The target is UPF0301 protein C3F15_01810 from Acidobacteriota, possibly a single domain of it.

Target sequence: MSDAATPLAGKLLIAMPGLVDPNFWHAVVLVGVHSTEEGAFGLVINRPLSVELNEILEELGETVAEAQLPQVLAGGPVEPNHGFVVFEGSGQEPDETALAVDSDIMVSGSTETLANLARGRLGGRYHLFLGYSGWYPGQLEQEIEDNSWLVAPLNTSIIFEVPVEERWTAALRSIGVEPGALVDLGSGAPS

Starting nanobody binder, numbered sequentially along the chain: EVQLQASGGGFVQPGGSLRLSCAASGSTLSNYDVGWFRQAPGKEREFVSAITDINSDKSYYADSVKGRFTISRDNSKNTVYLQMNSLRAEDTATYYCAPGGGYYRSRSADYWGQGTQVTVSS

Predicted starting complex, target first:
């Protein structure tokens, strides 16, 4: 059976050390969409931005009490001013643009959904991402064959609980890989 | 944010050739993935070809154009080219080039720009 039979939506991509693109150096990417016709859409989960979420909400005309608001993350280099929210949800969100990445995880570009999450109306953990990562049809598959990425299962602790600076290491360990073994290989080696 | 301009469209007979250009201003294009897409009247926009940045330098093609189209990069001119050979009537469309990843359904109309028209007819 071909290793490409299963779509990668919901998986984490872990950048191998040989991937020296500054946009993806030691990146962990949550895959939101993956198809043979449209390519892949993903959000880097370990790149914090200095902009505060309440500043973005104020620009959208929303006022939210200063509670512990989640960090804003850079999702990737494409459309760096366009926001996407990743959140825990059951698919009952009325937002037609929301996508189920997993049974419990949704992605949406809706500013109304972001505002509802920040007000606590939807009841789940969430992150706002600015920008996204995109792959053309065939590209992600080739990069995996070239050992640019390891694939890990979805892990909500890595997305919502692990500190951003520890996420690359945590993702590797979730599939039984020690980071030190990768540093010695230099580039492109199988894990 | 890089701004891209597609050009080089025109009228050509079936079996003919055209070369499209995708040029950037304000940024070094070799640092970006560049994709070509097309849209015929009444149809959805579809992927045609892409070239990744200079460090990766890989090319990807839709099945419908493999073997007929070639994408290439000329860093000295800050330009990506799409060489289209053995053109067919079904290649008639407005062609767009755009920076960054291949997932494109959520992108705004301003992202796509005006495009360049390719018309293949006898």
């Amino acid at each position: 059976m071909s290793d490409a039979a299963t779509p990668l939506a919901g998986k984490l991509l872990i950048a191998m050390p040989g991937l020296v693109d500054p946009n993806f150096w030691h990146a962990v990417v949550l895959v939101g969409v993956h198809s043979t016709e449209e390519g892949a859409f993903g959000l880097v989960i370990n790149r914090p931005l200095s902009v505060e979420l309440n500043e973005i909400l104020e620009e959208l005309g929303e006022t939210v009490a200063e509670a512990q608001l989640p960090q804003v993350l850079a999702g990737g280099p494409v459309e760096p001013n366009h926001g996407f929210v990743v959140f825990e949800g059951s698919g009952q969100e009325p937002d037609e643009t929301a996508l189920a990445v997993d049974s419990d995880i949704m992605v949406s570009g809706s500013t109304e959904t972001l505002a509802n999450l920040a007000r606590g109306r939807l009841g789940g953990r969430y992150h706002l991402f600015l920008g996204y990562s995109g792959w053309y049809p065939g590209q992600l598959e080739q990069e995996i064959e070239d050992n640019s990425w390891l694939v890990a299962p979805l892990n909500t602790s890595i997305i919502f609980e692990v500190p951003v600076e520890e996420r690359w290491t945590a993702a590797l360990r979730s599939i039984g890989v020690e980071p030190g073994a990768l540093v010695d290989l230099g580039s492109g080696a199988p894990s | 944010e890089v701004q891209l301009q597609a050009s080089g469209g025109g009228f050509v007979q079936p079996g003919g050739s055209l070369r499209l250009s995708c040029a950037a201003s304000g940024s070094t294009l070799s640092n970006y993935d560049v994709g070509w897409f097309r849209q015929a009247p009444g149809k959805e926009r579809e992927f045609v070809s892409a070239i990744t940045d200079i460090n990766s330098d890989k090319s990807y093609y839709a099945d419908s154009v493999k073997g007929r189209f070639t994408i290439s990069r000329d860093n000295s001119k800050n330009t990506v080219y799409l060489q289209m050979n053995s053109l067919r009537a079904e290649d008639t469309a407005t062609y767009y080039c755009a920076p960054g990843g291949g997932y494109y359904r959520s992108r705004s109309a301003d992202y796509w720009g005006q495009g360049t028209q390719v018309t293949v007819s006898s």

All structures and binding outcomes here are computed predictions, not measurements.

Trial 1 makes Ser106Ile in the binder's CDR3 loop, where the serine has no lasting contact with the target. Predicted affinity rises sharply, and this design becomes the current lead. Ile106 sits against target Phe41, Phe84 and Tyr132, probably covering an aromatic patch that suits a branched hydrocarbon better than a small polar group.

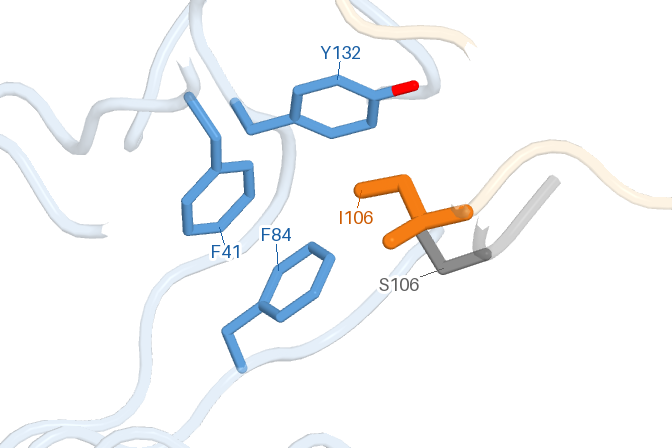
Ser106Ile, with the old side chain in gray, the new in orange, and target Phe41, Phe84 and Tyr132 in blue. Only one of the repeated predictions is pictured each time, with dashes for its possible hydrogen bonds; a bond that most other predictions lack is treated as absent in the text.

Trial 2 combines Asp33Glu, Val34Ile, Gly100Tyr and Tyr103Phe. Binder Asp33 rests on target Tyr136, which Val34 and Gly100 graze, while Tyr103 covers target Val33, Glu38, Ala40 and Phe41. Predicted affinity falls steeply. No reliable pose emerges, so contacts cannot explain the loss.

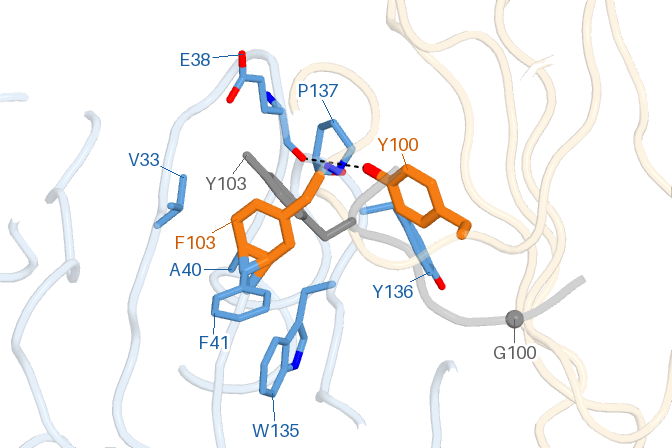
Tyr103Phe and Gly100Tyr near target Val33, Phe41 and Tyr136.

Trial 3 tries Ile54Leu, Gly101Tyr, Arg105Val and Ile106Ser. In the binder, Ile54 has no regular partner, Gly101 brushes target Val78 and Gly134, Arg105 forms a salt bridge with target Glu38, and Ile106 covers the aromatic patch. The result is a large fall in predicted affinity. The binder's placement is uncertain, though losing Ile106 plausibly contributes.

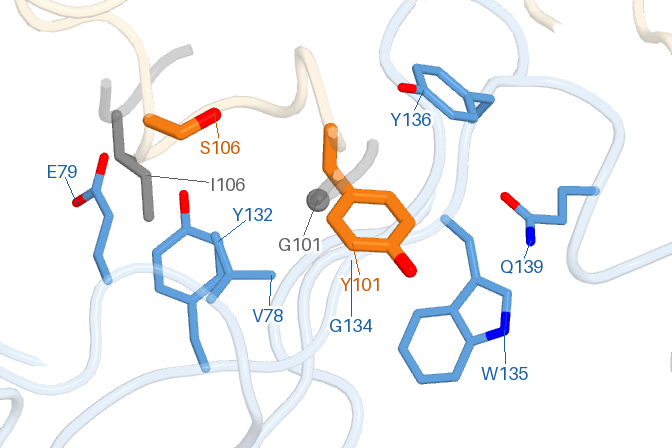
Gly101Tyr and Ile106Ser with target Val78, Tyr132 and Gly134.

Trial 4 introduces Thr52Asn, Tyr103His and Ser108Lys. Binder Thr52 and Ser108 lightly touch target Gln139 and Glu79, respectively, and Tyr103 lies over the surface around target Ala40. Predicted affinity drops far below that of the current lead. Without a dependable model of the complex, the cause stays open.

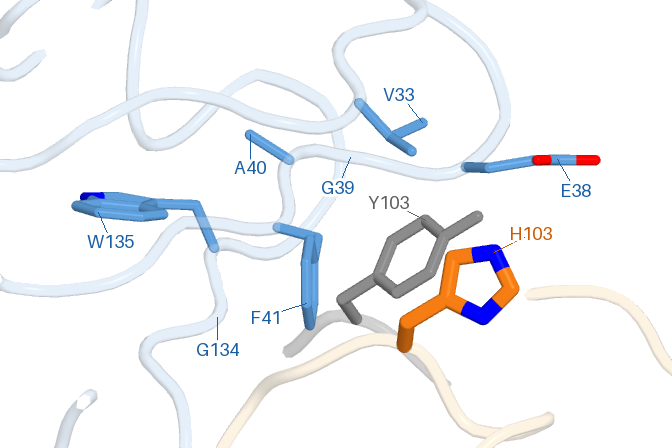
Tyr103His laid onto the earlier pose, beside target Val33, Glu38, Ala40 and Phe41.

Trial 5 makes Gly35Ile, Thr52Gln, Lys58Arg and Ile106Ser. Binder Gly35 and Thr52 skim target Tyr136 and Gln139, Lys58 pairs with target Asp146, and Ile106 occupies the aromatic patch. Predicted affinity falls heavily. Ile35 meets target Tyr136, but Arg58 lacks the salt bridge and Ser106 holds no stable contact. Either loss could contribute.

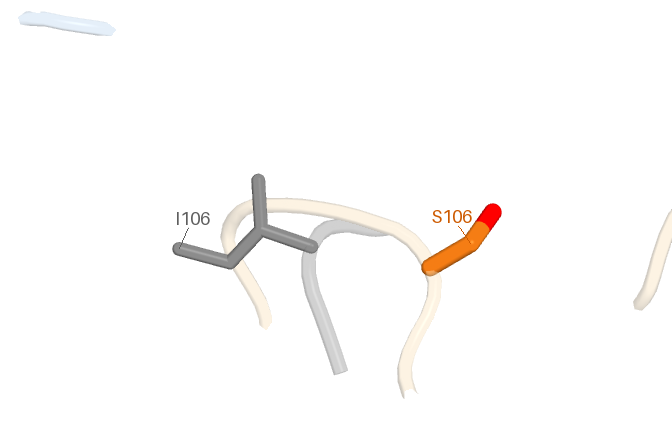
Ile106Ser, with the old binder laid onto the new pose and no target residue near enough to draw.

Trial 6 tests Ser108Arg alone, replacing a serine that just reaches target Glu79. There is a steep fall in predicted affinity. Arg108 gains a salt bridge to Glu79 and leans on target His82, but binder Arg105 loses target Glu38 and binder Ile106 loses target Phe41. The loop seems to shift at a cost greater than the new charge pair repays.

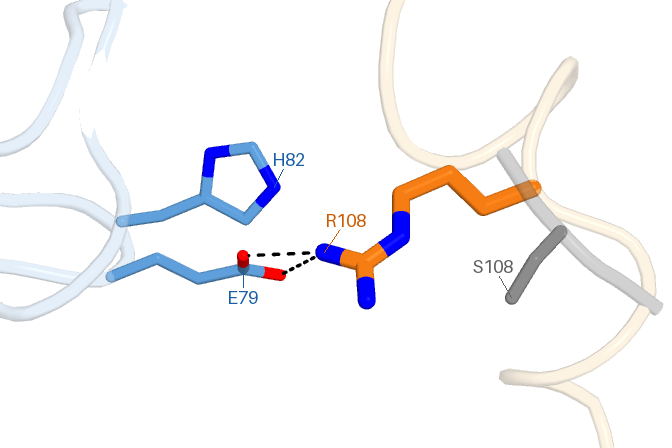
Ser108Arg beside target Glu79 and His82, with the old binder laid onto the new pose.

Trial 7 brings together Tyr103Pro, Arg105Trp and Ser108Asp. The outgoing tyrosine covers the surface around target Ala40, the arginine pairs with target Glu38, and the serine grazes target Glu79. Predicted affinity rises, and all three mutations join Ile106 in the current lead.

Pro103 fits along target Glu38 through Phe41. Trp105 lies against target Val33 and Leu99 and hydrogen-bonds to Glu38, while Asp108 makes a backbone hydrogen bond with target Glu79 and touches target His82. Binder Gly102 gains a backbone-to-backbone hydrogen bond with target Trp135. Proline may stiffen the loop while tryptophan buries more nonpolar surface, but their effects cannot be separated.

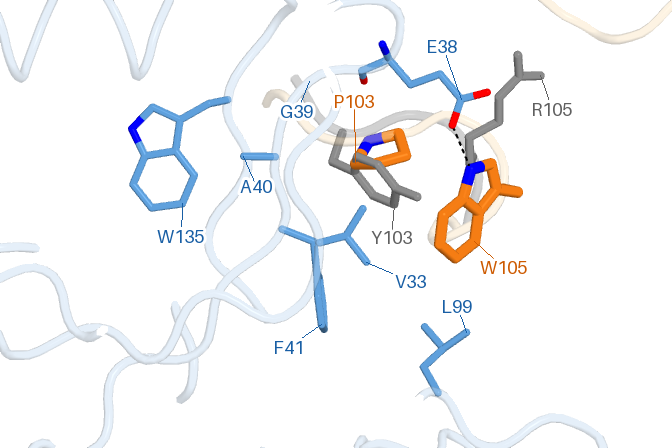
Tyr103Pro and Arg105Trp among target Val33, Glu38, Phe41 and Leu99.

Trial 8 applies Asp53Ser, Ile54Thr, Tyr104Ala and Tyr111His. Binder Asp53 lies near the likewise negative target Asp21, Ile54 has no consistent contact, Tyr104 brushes target Glu38, and Tyr111 rests on target Glu79. A rise in predicted affinity carries all four into the current lead. His111 hydrogen-bonds to Glu79, and binder Glu1 settles against target Glu79 and Pro80. The other three new residues make no persistent contacts. Relief of charge repulsion and the added hydrogen bonds may both help.

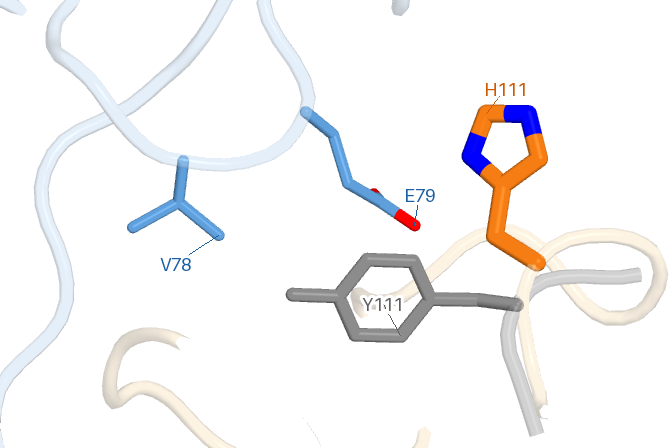
Tyr111His next to target Val78 and Glu79.

Trial 9 combines Val34Leu, Gly100Ala, Gly102Gln and Ile106Asn. Binder Val34 grazes target Tyr136, the glycines make backbone hydrogen bonds with target Tyr136 and Trp135, and Ile106 covers the aromatic patch. Predicted affinity falls sharply. No trustworthy pose results, so crowding at the glycine sites and a polar mismatch at 106 remain guesses.

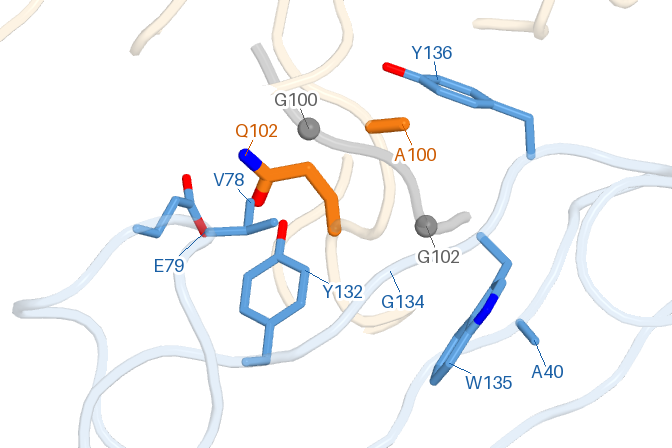
Gly100Ala and Gly102Gln laid onto the earlier pose, near target Gly134, Trp135 and Tyr136.

Trial 10 makes Val34Ile, Ala50Thr and Gly100Asp, at three binder residues that all touch target Tyr136. Predicted affinity falls by a wide margin. The replacements keep those contacts and Asp100 reaches target Val78, but binder Arg107 loses its salt bridge with target Glu79. That loss, or placing a charge against nonpolar valine, may be responsible.

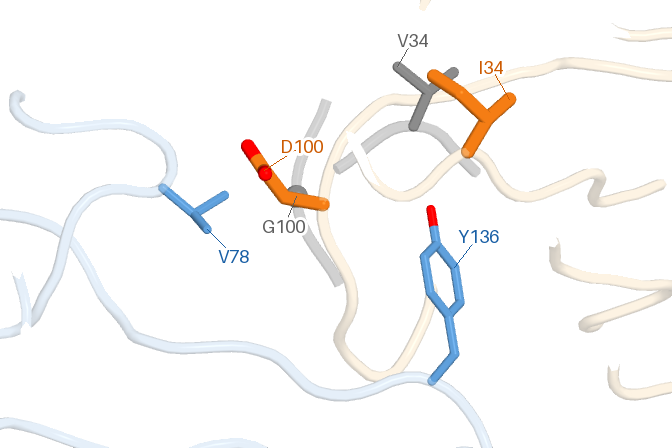
Gly100Asp and Val34Ile with target Val78 and Tyr136.

Trial 11 tries Gly102Leu, Pro103Ala, Ile106Thr and Asp108Gln. Binder Gly102 and Asp108 form backbone hydrogen bonds with target Trp135 and Glu79, while Pro103 and Ile106 share target Phe41. A large fall in predicted affinity follows. The binder cannot be placed with confidence, leaving no contacts to interpret.

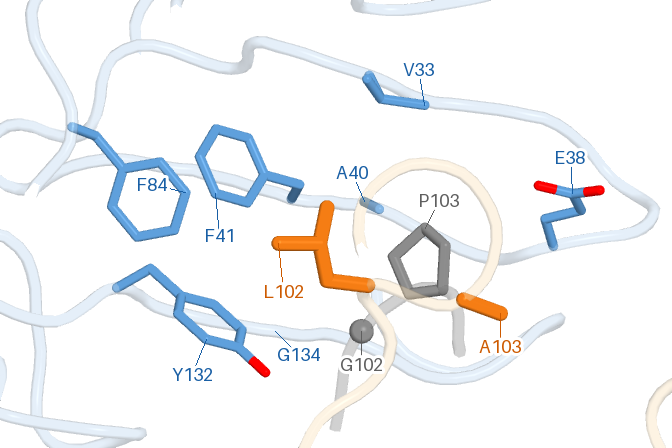
Pro103Ala and Gly102Leu near target Glu38, Ala40, Phe41 and Gly134.

Trial 12 introduces Gly102Ile, Ile106Arg and Arg107Thr. The original residues engage the target's Trp135 backbone, aromatic patch and Glu79 charge, respectively. Predicted affinity ends up far lower. The pose is unresolved, perhaps because three anchoring residues change at once.

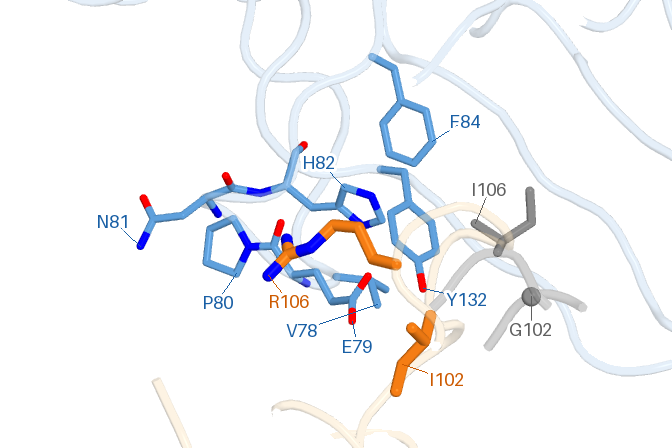
Ile106Arg and Gly102Ile laid onto the earlier pose, with target Glu79, Phe84 and Tyr132.

Trial 13 applies Asp33Gly, Pro99Glu, Pro103Ile and Ile106Met. Binder Asp33 rests on target Tyr136, Pro99 skims target Val78, Pro103 lines target Glu38 through Phe41, and Ile106 covers the aromatic patch. Predicted affinity falls steeply. Ile103 and Met106 retain their predecessors' partners, but Glu99 lies near target Glu79, and binder Glu1 loses its contacts there. Charge repulsion or a loop loosened by removing two prolines could explain this.

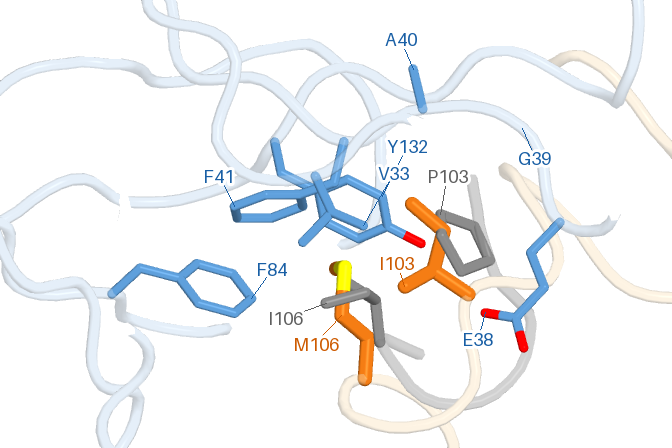
Pro103Ile and Ile106Met among target Val33, Phe41, Phe84 and Tyr132.

Trial 14 tests Asp33Asn in CDR1, where the aspartate lies against target Tyr136. Predicted affinity is about level, and the current lead keeps Asp33. Asparagine makes the same contact, suggesting that the charge matters little here.

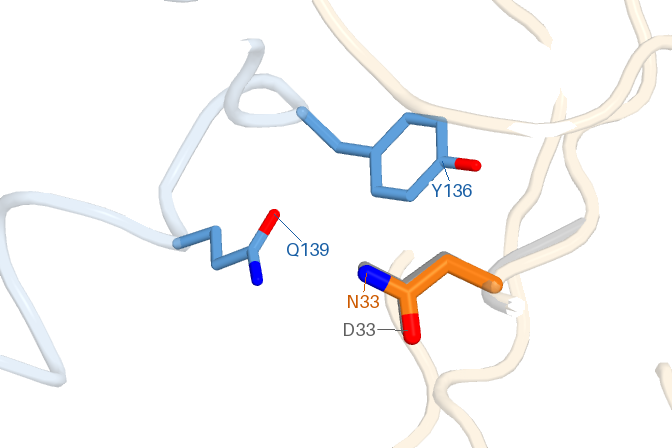
Asp33Asn beside target Tyr136 and Gln139.

Trial 15 makes Thr52Val in CDR2, at a threonine in faint contact with target Gln139. Predicted affinity hardly moves, and the mutation is not kept. Val52 meets target Tyr136 while binder Lys58 loses its salt bridge to target Asp146, so the changes may cancel.

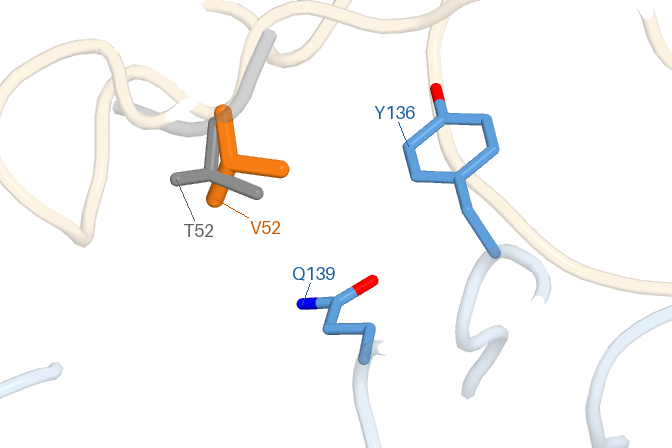
Thr52Val beside target Tyr136 and Gln139.

Trial 16 tests Ile106Ser alone, removing the side chain that spans target Phe41, Phe84 and Tyr132. Predicted affinity falls sharply. Ser106 still touches Phe41 and forms hydrogen bonds with target His82 and Tyr132, but no longer reaches Phe84. Binder Glu1 also loses its contacts. The polar bonds apparently cannot replace isoleucine's nonpolar bulk.

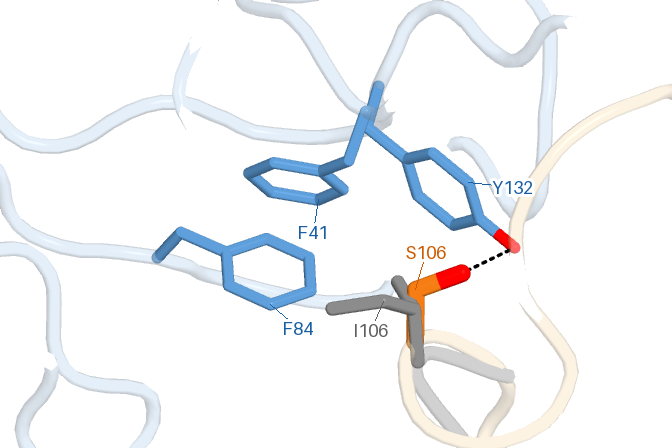
Ile106Ser with target Phe41, Phe84 and Tyr132.

The best design overall comes from trial 8, with predicted affinity far above the start and a confidently modelled interface. It carries Asp53Ser, Ile54Thr, Tyr103Pro, Tyr104Ala, Arg105Trp, Ser106Ile, Ser108Asp and Tyr111His.

Final sequence: EVQLQASGGGFVQPGGSLRLSCAASGSTLSNYDVGWFRQAPGKEREFVSAITSTNSDKSYYADSVKGRFTISRDNSKNTVYLQMNSLRAEDTATYYCAPGGGPAWIRDADHWGQGTQVTVSS

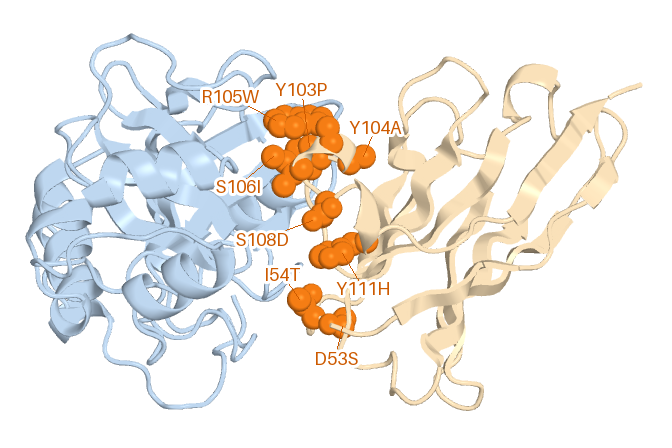
The final complex, with the target pale blue, the binder pale orange, and side chains that differ from the start as orange spheres.

The predictions most clearly favor a branched hydrophobic side chain, isoleucine, at binder position 106, against target Phe41, Phe84 and Tyr132. They also favor Pro103 along target Glu38 through Phe41, a large aromatic Trp105 over target Val33 and Leu99, and polar contacts from Asp108 and His111 to target Glu79, although these gains come only in groups. The favored designs keep binder Arg107 beside that glutamate, and glycines at 100 and 102, which form backbone hydrogen bonds with target Tyr136 and Trp135. Binder Asp33, Gly35, Phe47 and Ala50 surround Tyr136, with asparagine serving about equally at 33.

The predictions argue against serine at binder position 106 and arginine at 108, even when these add hydrogen bonds or a salt bridge. More tentatively, they discourage replacing the CDR3 glycines or placing acidic residues at binder positions 53 and 99, near target Asp21 and Glu79.